An antibody Fv against a putative pterin-4-alpha-carbinolamine dehydratase

The chemical problem at this site was a mixed surface: a glycine-rich loop with few hydrophobic side chains to grip, beside a helix bearing polar and charged groups. The target was a putative pterin-4-alpha-carbinolamine dehydratase, and the binder an antibody Fv. Nothing was tested at the bench; every structure and every effect on binding came from computation.

The target sequence was: MDFTSKHCVPCEGGIDPYKLTQAQEYLKAVEGWEILEGDTLKLQRKFEFKDFKEAMGFVNKVADLANSEDHHPNINIHSYKKVNITLYTHAIGGLSENDYIMAAKINQLV

The starting design was: VH: QVQLKESGPGLVAPSQSLSITCTVSGFSLTSAVINWVRQPPGKGLEWLGMIYGNGTTFYNSALKSRLSISKDNSKSQVFLKMNSLHTDDTARYYCARAIQKGKAYWGQGTTLTVSS VL: DIQMTQSPASLSASVGETVTITCRASGNIFLNLAWYQQKQGKSPQLLVYYADDLADGVPSRFSGSGSGTQYSLKINSLQPEDFGSYYCQHSTLSSSTFGGGTKLEIK

A model of the two together, with the target as the first chain:
């Protein structure tokens, strides 16, 4: 499935998040991402850039994408050139298709 | 106790419009996803559309031009409207809350007959 | 849109037998599949969700399996009350599709 051709839809709750086995099947469609297990399943990918300017450039592209899809990741910039992107759907307390759509589209920004 | 109940006109002439009401109890429509499904006599289930708690709707692409789903949160009611009825629209119409936490809730359905 | 092909359309079996009903999707559905039982004149009742999770109160003789594009519902040791119709359902955040159904008749 090509998630980059899809768009996030509003998710206000009323449905369940993906269970772990399902979330793992979806991972096959998004290279470089991993599942963080805990109270809430999340997707994370770590990126490293040449310098702070390039890291910030990437972050600004992610911000534009997140605003256009109305689905926003947690973004952590640290060690001046490293960026962690973490995705999940708050309203359902876990992972939805929206998180995988964002992960796939973020992959296109690098 | 979660319940859904459909009510509609029963018999409608071709080319007219259908309006069916789903009345719910035991939960808030603002936090639920409601689906509409129909079943022609002796045939299978056909998904018609859905409405999210915030009012966002999605429809079966084959029927989209004739369908409208809306709701009134304060009355705990969801509405299905279908225009330009054909005899092929004869079916039992259900409203159902989306599967959540391993549970599914369906109304008993209401029969619509489209006949001259 | 994802299309769901359910087979067989009808099936006869004896009490005590094991039967399998299948659904094939036109593309990967990532375990987004539920199974329902519908008795004549009644609303559908959920049997399985997430492809292989049994709904509350459903006897353990029912089981779901599958991945990718192919999914199955297995009924071990058929009982008289298992007579009826069965449907698979695939859902996304914005769409849903039912299989064509399987009518199970007990000999």
């Amino acid at each position: 499935m090509d998630f980059t051709s899809k768009h996030c839809v509003p998710c206000e709750g009323g449905i369940d998040p993906y269970k772990l086995t399902q979330a793992q099947e979806y991972l096959k469609a998004v290279e470089g991402w991993e599942i963080l297990e805990g109270d809430t399943l999340k997707l994370q990918r770590k990126f490293e850039f040449k310098d702070f300017k390039e890291a910030m450039g990437f972050v600004n592209k992610v911000a534009d994408l997140a605003n256009s899809e109305d689905h926003h990741p947690n973004i952590n910039i640290h060690s001046y050139k490293k960026v962690n992107i973490t995705l999940y759907t708050h309203a359902i307390g876990g992972l939805s298709e929206n998180d995988y759509i964002m992960a796939a589209k973020i992959n296109q920004l690098v | 106790q979660v319940q859904l109940k459909e009510s509609g006109p029963g018999l409608v002439a071709p080319s007219q419009s259908l309006s069916i009401t789903c009345t719910v109890s035991g939960f808030s429509l603002t936090s639920a996803v409601i689906n509409w499904v129909r079943q022609p006599p002796g045939k299978g289930l056909e998904w018609l559309g859905m409405i999210y708690g915030n009012g966002t709707t999605f429809y079966n692409s084959a029927l989209k031009s004739r369908l409208s789903i809306s709701k009134d949160n304060s009355k705990s009611q969801v509405f299905l409207k279908m225009n330009s009825l054909h005899t092929d629209d004869t079916a039992r119409y259900y409203c159902a809350r989306a599967i959540q936490k391993g549970k599914a809730y369906w109304g008993q359905g209401t029969t619509l007959t489209v006949s001259s | 849109d994802i299309q769901m092909t359910q087979s067989p359309a009808s099936l006869s079996a004896s009490v005590g037998e094991t039967v399998t009903i299948t659904c094939r999707a036109s593309g990967n559905i990532f375990l987004n599949l539920a199974w329902y039982q519908q008795k004549q004149g009644k609303s559908p009742q959920l049997l399985v969700y997430y492809a292989d999770d049994l709904a509350d109160g459903v006897p353990s003789r029912f089981s779901g399996s599958g991945s990718g594009t192919q999914y199955s519902l297995k009924i071990n040791s058929l009982q008289p009350e298992d007579f009826g119709s069965y449907y698979c359902q695939h859902s996304t955040l914005s769409s849903s599709t039912f299989g064509g159904g399987t009518k199970l008749e007990i000999k």

Numbering runs sequentially along each chain. HC and LC mark the binder's heavy and light chains, and residues without a chain label belong to the target. At the outset, HC mainly covered the loop from Val9 to Asp16, while LC faced Lys19 and the helix carrying Gln22, Glu25 and Tyr26. Each variant was built on the best design so far, the incumbent, and compared with it.

Under LC Asn32Glu/Leu93Met, predicted affinity went down. LC Asn32 had hydrogen-bonded to Gln22 and Tyr26, whereas the longer, charged glutamate only grazed them. The methionine kept leucine's contact with Val9 and also reached Cys11, Ile15, Glu97 and Asn98. The lost hydrogen bonds plausibly outweighed that wider packing.

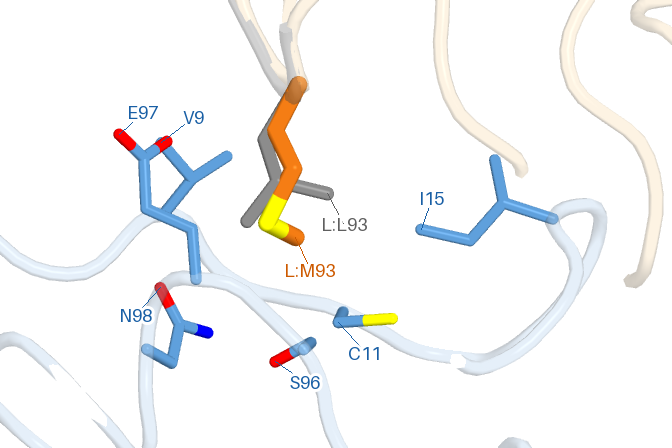
LC Leu93Met near Val9, Ile15 and Glu97, with the old side chain gray, the new one orange and target residues blue. Here and below, any dashes link polar atoms that lie close in one sampled model; a bond that most other predictions lack is treated as absent in the text.

Where LC Phe30Gln/Tyr50Phe/Ser94Leu was made, modelled affinity fell steeply. The variant had no reliable placement on the target, so only the old contacts offered clues. LC Phe30 had rested against Met1, Phe3, Glu25 and Tyr26, and LC Tyr50 had hydrogen-bonded to the Pro17 backbone, which a phenylalanine side chain cannot do. LC Ser94 had merely brushed Val9. Any of the replacements could have been responsible.

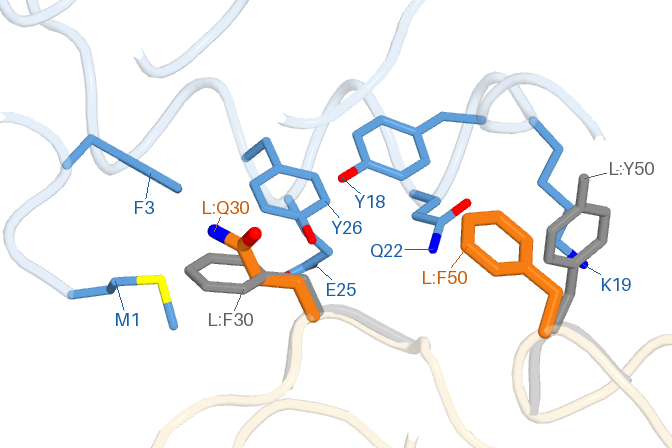
LC Phe30Gln/Tyr50Phe laid onto the earlier design's pose, near Lys19, Gln22 and Tyr26.

HC Gln100Tyr with LC Phe30Ile/Leu31His rendered the binder about as sticky as before in the prediction. The tyrosine lay on Gly14 and Ile15, as glutamine had. The isoleucine gave up Met1 and Phe3 but held the helix, and the histidine kept Gln22 while losing Glu25. The salt bridge from LC Asp52 to Lys19 also disappeared, suggesting that these lost contacts were dispensable. The starting design remained the incumbent.

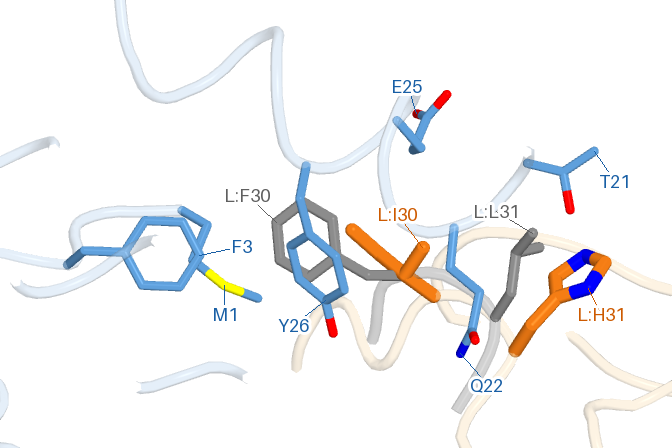
LC Phe30Ile/Leu31His beside Gln22, Glu25 and Tyr26.

For HC Ala98Asp with LC Asn32Arg/Thr92Arg, the computed outcome was strongly negative for binding. No dependable complex emerged. HC Ala98 had only skimmed Gly14 and Ile15, and LC Thr92 had skimmed Glu97. Larger, charged side chains may have been hard to accommodate, especially where LC Asn32 had made its hydrogen bonds.

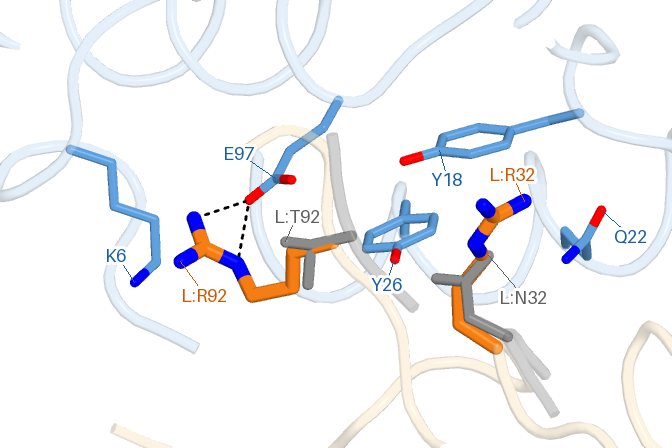
LC Asn32Arg/Thr92Arg with Gln22, Tyr26 and Glu97.

HC Ser31Asn/Gly102His with LC Leu93Ala left the predicted hold on the target far looser. Again the binding geometry was uncertain. HC Ser31 and HC Gly102 had sat at the fringes of Gly14 and Asp16, respectively, while LC Leu93 had covered Val9. Shortening that leucine, or crowding the glycine's place with a ring, might explain the loss.

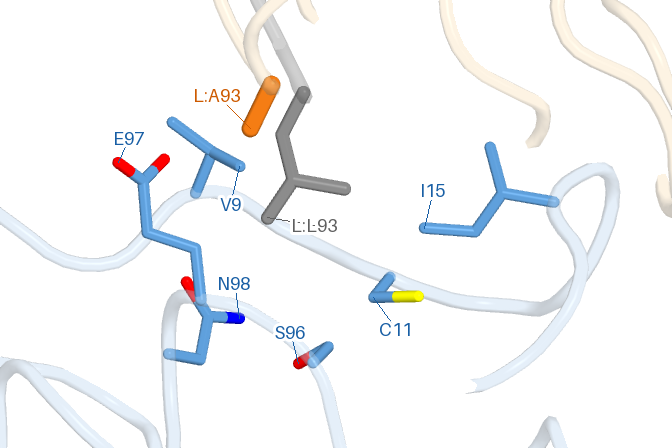
LC Leu93Ala near Val9, Cys11 and Ile15.

In a word, HC Asn54Val with LC Leu93Ile was predicted to be worse. The valine still touched Glu12, and the isoleucine kept Val9 and added Glu97. HC Ser31 gained a backbone hydrogen bond with Gly14, while LC Phe30 lost Phe3. These shifts gave no clear explanation, although both new side chains put nonpolar surface against a glutamate.

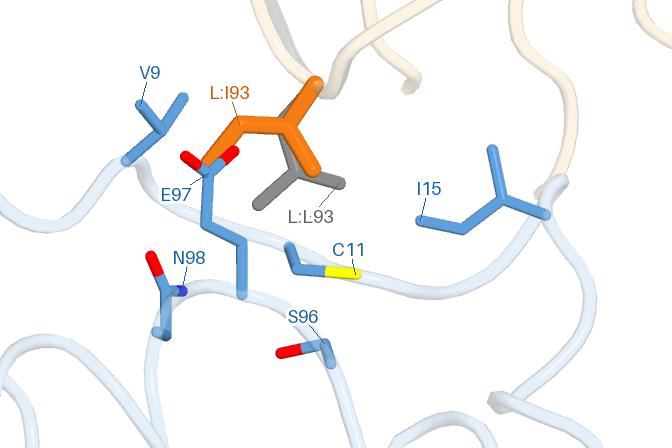
LC Leu93Ile near Val9 and Glu97.

Under HC Lys101Tyr with LC Phe30Val, expected affinity went up, and this variant became the incumbent. The tyrosine preserved lysine's hydrogen bond to Asp16, made through the binder's backbone. The valine released Met1 and Phe3, kept the backbone hydrogen bond to Gln22, and nestled against Gln22, Glu25 and Tyr26. A compact side chain may have suited the helix, but neither replacement was tested alone.

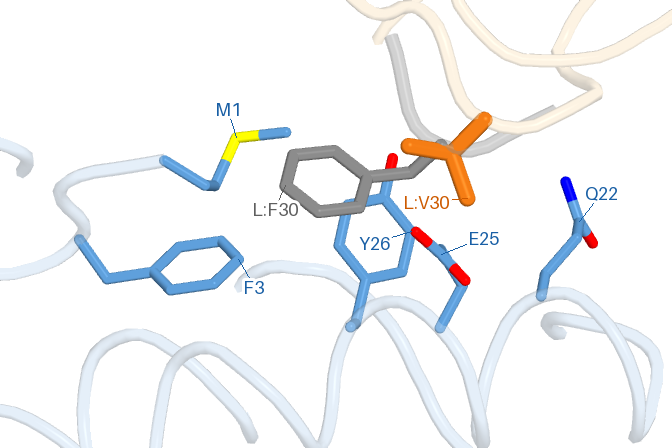
LC Phe30Val with Met1, Phe3, Gln22, Glu25 and Tyr26.

With HC Tyr52Leu/Tyr101Ser, modelled affinity slipped. HC Tyr52 had leaned on Cys11, and the leucine met Val9 instead. The serine retained the backbone bond to Asp16. HC Val33 came away from Gly14 and Ile15, although other residues gained contacts along the loop. Removing the aromatic rings perhaps left that loop less well supported.

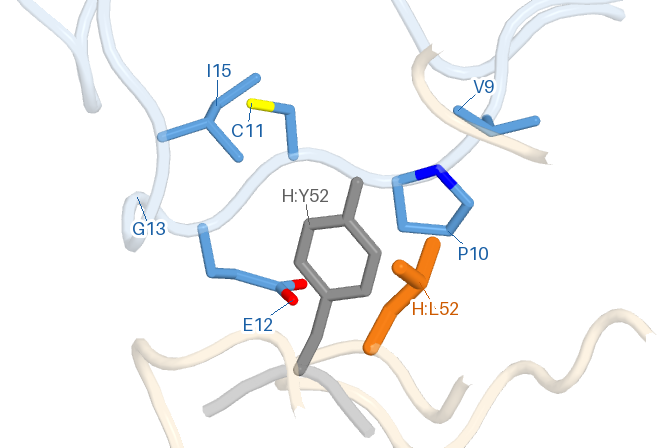
HC Tyr52Leu beside Val9, Pro10 and Cys11.

LC Val30Ile/Asn32Asp made the binder much less sticky in the model. Yet the aspartate still hydrogen-bonded to Gln22 and Tyr26, and the isoleucine lost only its packing against Gln22. Since that isoleucine had appeared in a neutral variant, suspicion fell on the aspartate. Burying a carboxylate costs more than burying an amide, even when the hydrogen bonds look alike.

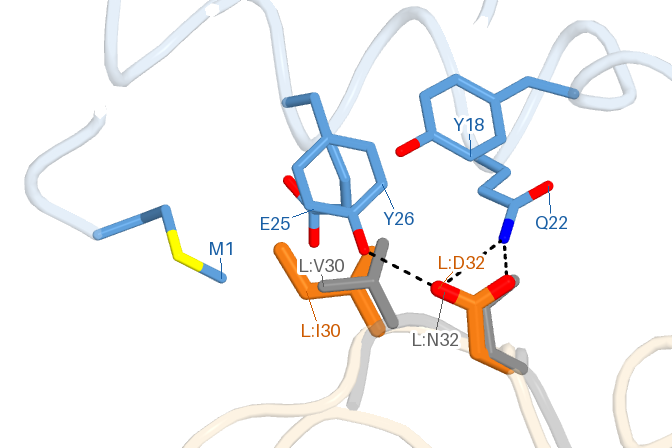
LC Val30Ile/Asn32Asp against Gln22, Glu25 and Tyr26.

The computed outcome of LC Leu31Tyr/Asp52Tyr was flat for binding. At LC position 31, tyrosine met Gln22 just as leucine had. At LC position 52, it gave up the Lys19 salt bridge and found no lasting partner. That bridge again seemed expendable, perhaps because LC Asp53 also paired with Lys19.

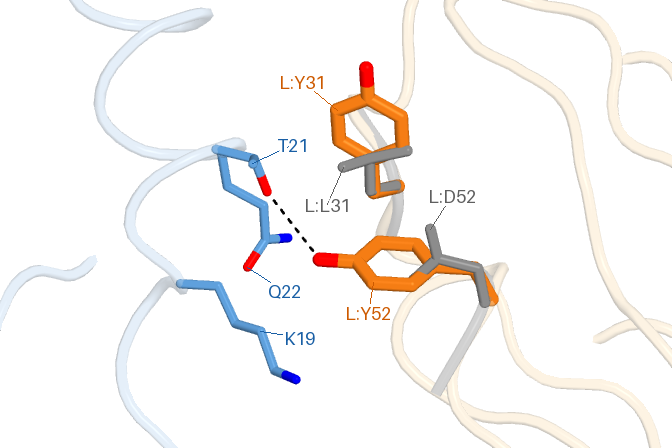
LC Leu31Tyr/Asp52Tyr near Lys19, Thr21 and Gln22.

HC Val33Leu/Ile99Arg left the predicted grip roughly as it was. The arginine formed a salt bridge with Asp16, which isoleucine had only approached. However, the leucine scarcely reached Gly14 and Ile15, where valine had sat closely, and HC Gln100 lost Ile15 too. Gains and losses may have cancelled, and the incumbent stayed.

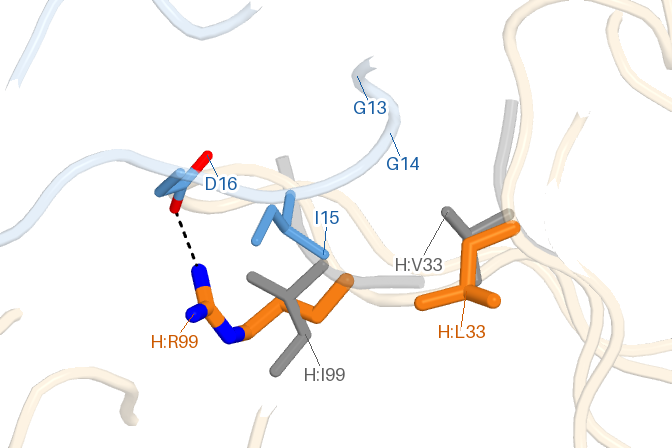
HC Val33Leu/Ile99Arg alongside Gly14, Ile15 and Asp16.

The computed verdict on HC Asn54Gly with LC Val30Tyr was, in a word, worse. The glycine traded packing on Glu12 for a backbone hydrogen bond, and HC Thr56 also bonded to Glu12. The tyrosine kept Glu25, Tyr26 and the backbone bond to Gln22, but no longer pressed against Gln22. Poorer fit at either position could have outweighed the new bonds.

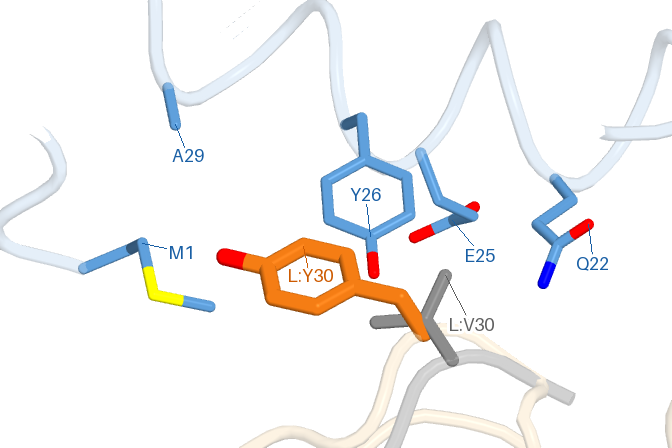
LC Val30Tyr beside Gln22, Glu25 and Tyr26.

Under HC Ser31Pro/Gly102Ser, predicted affinity held about steady. The proline stayed at the margin of the loop near Gly14, and the new serine, like the glycine, hardly reached Asp16. These peripheral positions seemed to tolerate small side chains without benefit.

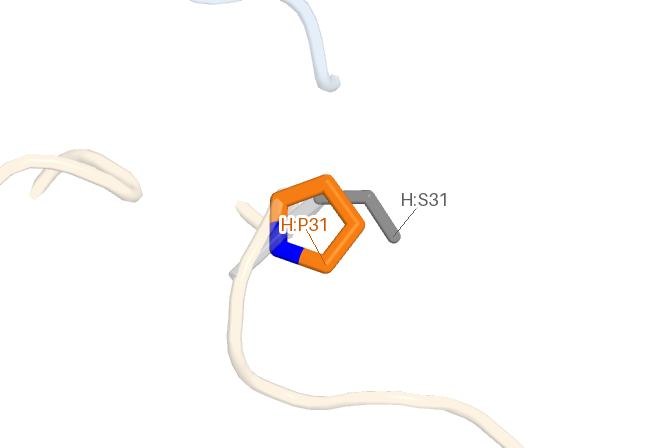
HC Ser31Pro, with no target residue close enough to be drawn.

Where HC Val33Met/Gln100Arg and LC Tyr50Thr were made together, modelled affinity climbed, giving a new incumbent. The methionine let go of Gly14 but held Ile15. The arginine kept glutamine's contacts with Gly14 and Ile15 and added a salt bridge to Asp16. The threonine exchanged the Pro17 hydrogen bond for a backbone bond to Lys19, still lying against Lys19 and Gln22. Pairing a charge while still covering Ile15 was a plausible advantage, though no variant separated these replacements.

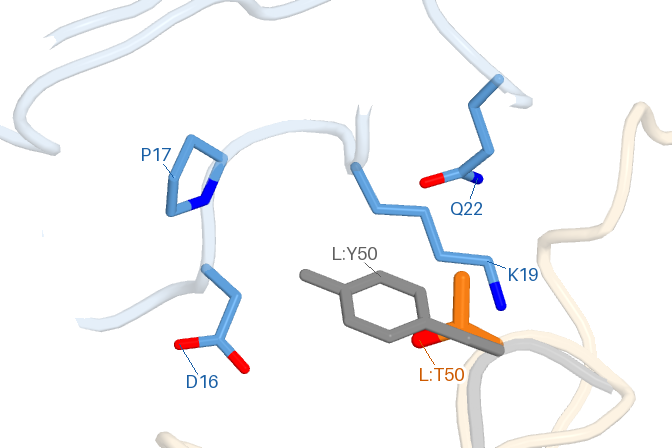
LC Tyr50Thr with Pro17, Lys19 and Gln22.

HC Met33Glu with LC Leu31Val rendered the binder far less sticky by prediction. The glutamate abandoned Ile15 for Gly14, while the valine touched Gln22 as leucine had. LC Thr50 lost its bond to Lys19, and new HC contacts around Val9 and Pro10 did not compensate. The likeliest cause was a carboxylate placed at a nonpolar patch, on a loop already carrying acidic residues.

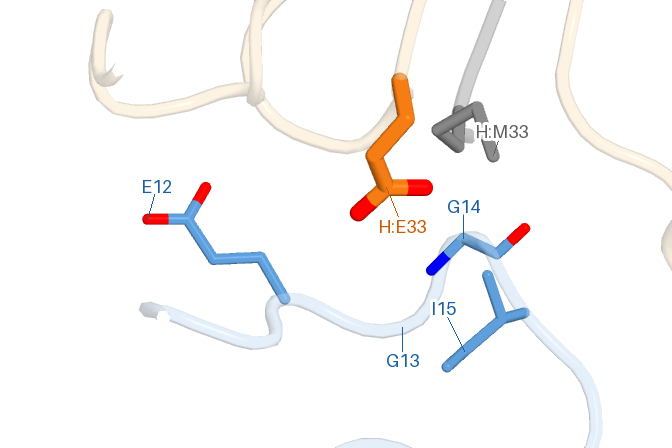
HC Met33Glu near Glu12, Gly14 and Ile15.

The best design overall therefore carried HC Val33Met/Gln100Arg/Lys101Tyr and LC Phe30Val/Tyr50Thr. It was predicted to bind far better than the start, with a confidently modelled interface.

Its sequence was: VH: QVQLKESGPGLVAPSQSLSITCTVSGFSLTSAMINWVRQPPGKGLEWLGMIYGNGTTFYNSALKSRLSISKDNSKSQVFLKMNSLHTDDTARYYCARAIRYGKAYWGQGTTLTVSS VL: DIQMTQSPASLSASVGETVTITCRASGNIVLNLAWYQQKQGKSPQLLVYTADDLADGVPSRFSGSGSGTQYSLKINSLQPEDFGSYYCQHSTLSSSTFGGGTKLEIK

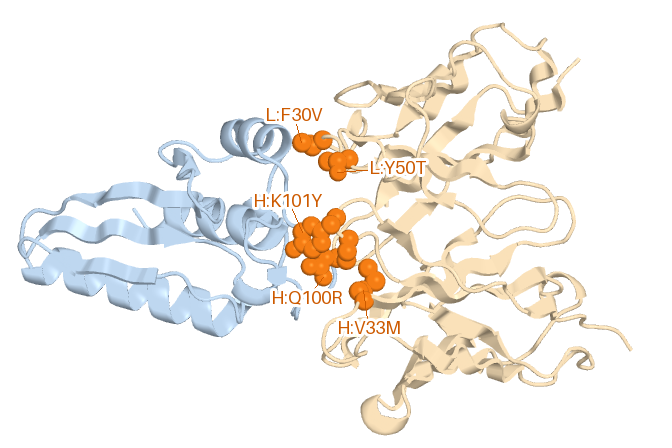
The final complex, with the target pale blue, the binder pale orange and side chains that differ from the start as orange spheres.

So what did this target want? Replacements always came in groups, so each preference is an inference. Along the loop, the predictions favored nonpolar cover for Ile15 from HC Met33, and an arginine at HC position 100 that could both pack there and pair with Asp16. They also favored keeping HC Tyr52 on Cys11, HC Tyr101 beside Asp16, polar HC Asn54 at Glu12, and hydrophobic HC Phe58 and LC Leu93 on Val9.

On the helix side, they favored compact LC Val30, small polar LC Thr50, and the neutral amide of LC Asn32 bonded to Gln22 and Tyr26. The LC Asp52 salt bridge appeared optional. The clearest things to avoid were a charge at LC position 32 and an acid at HC position 33, since every variant carrying either was predicted to bind less well.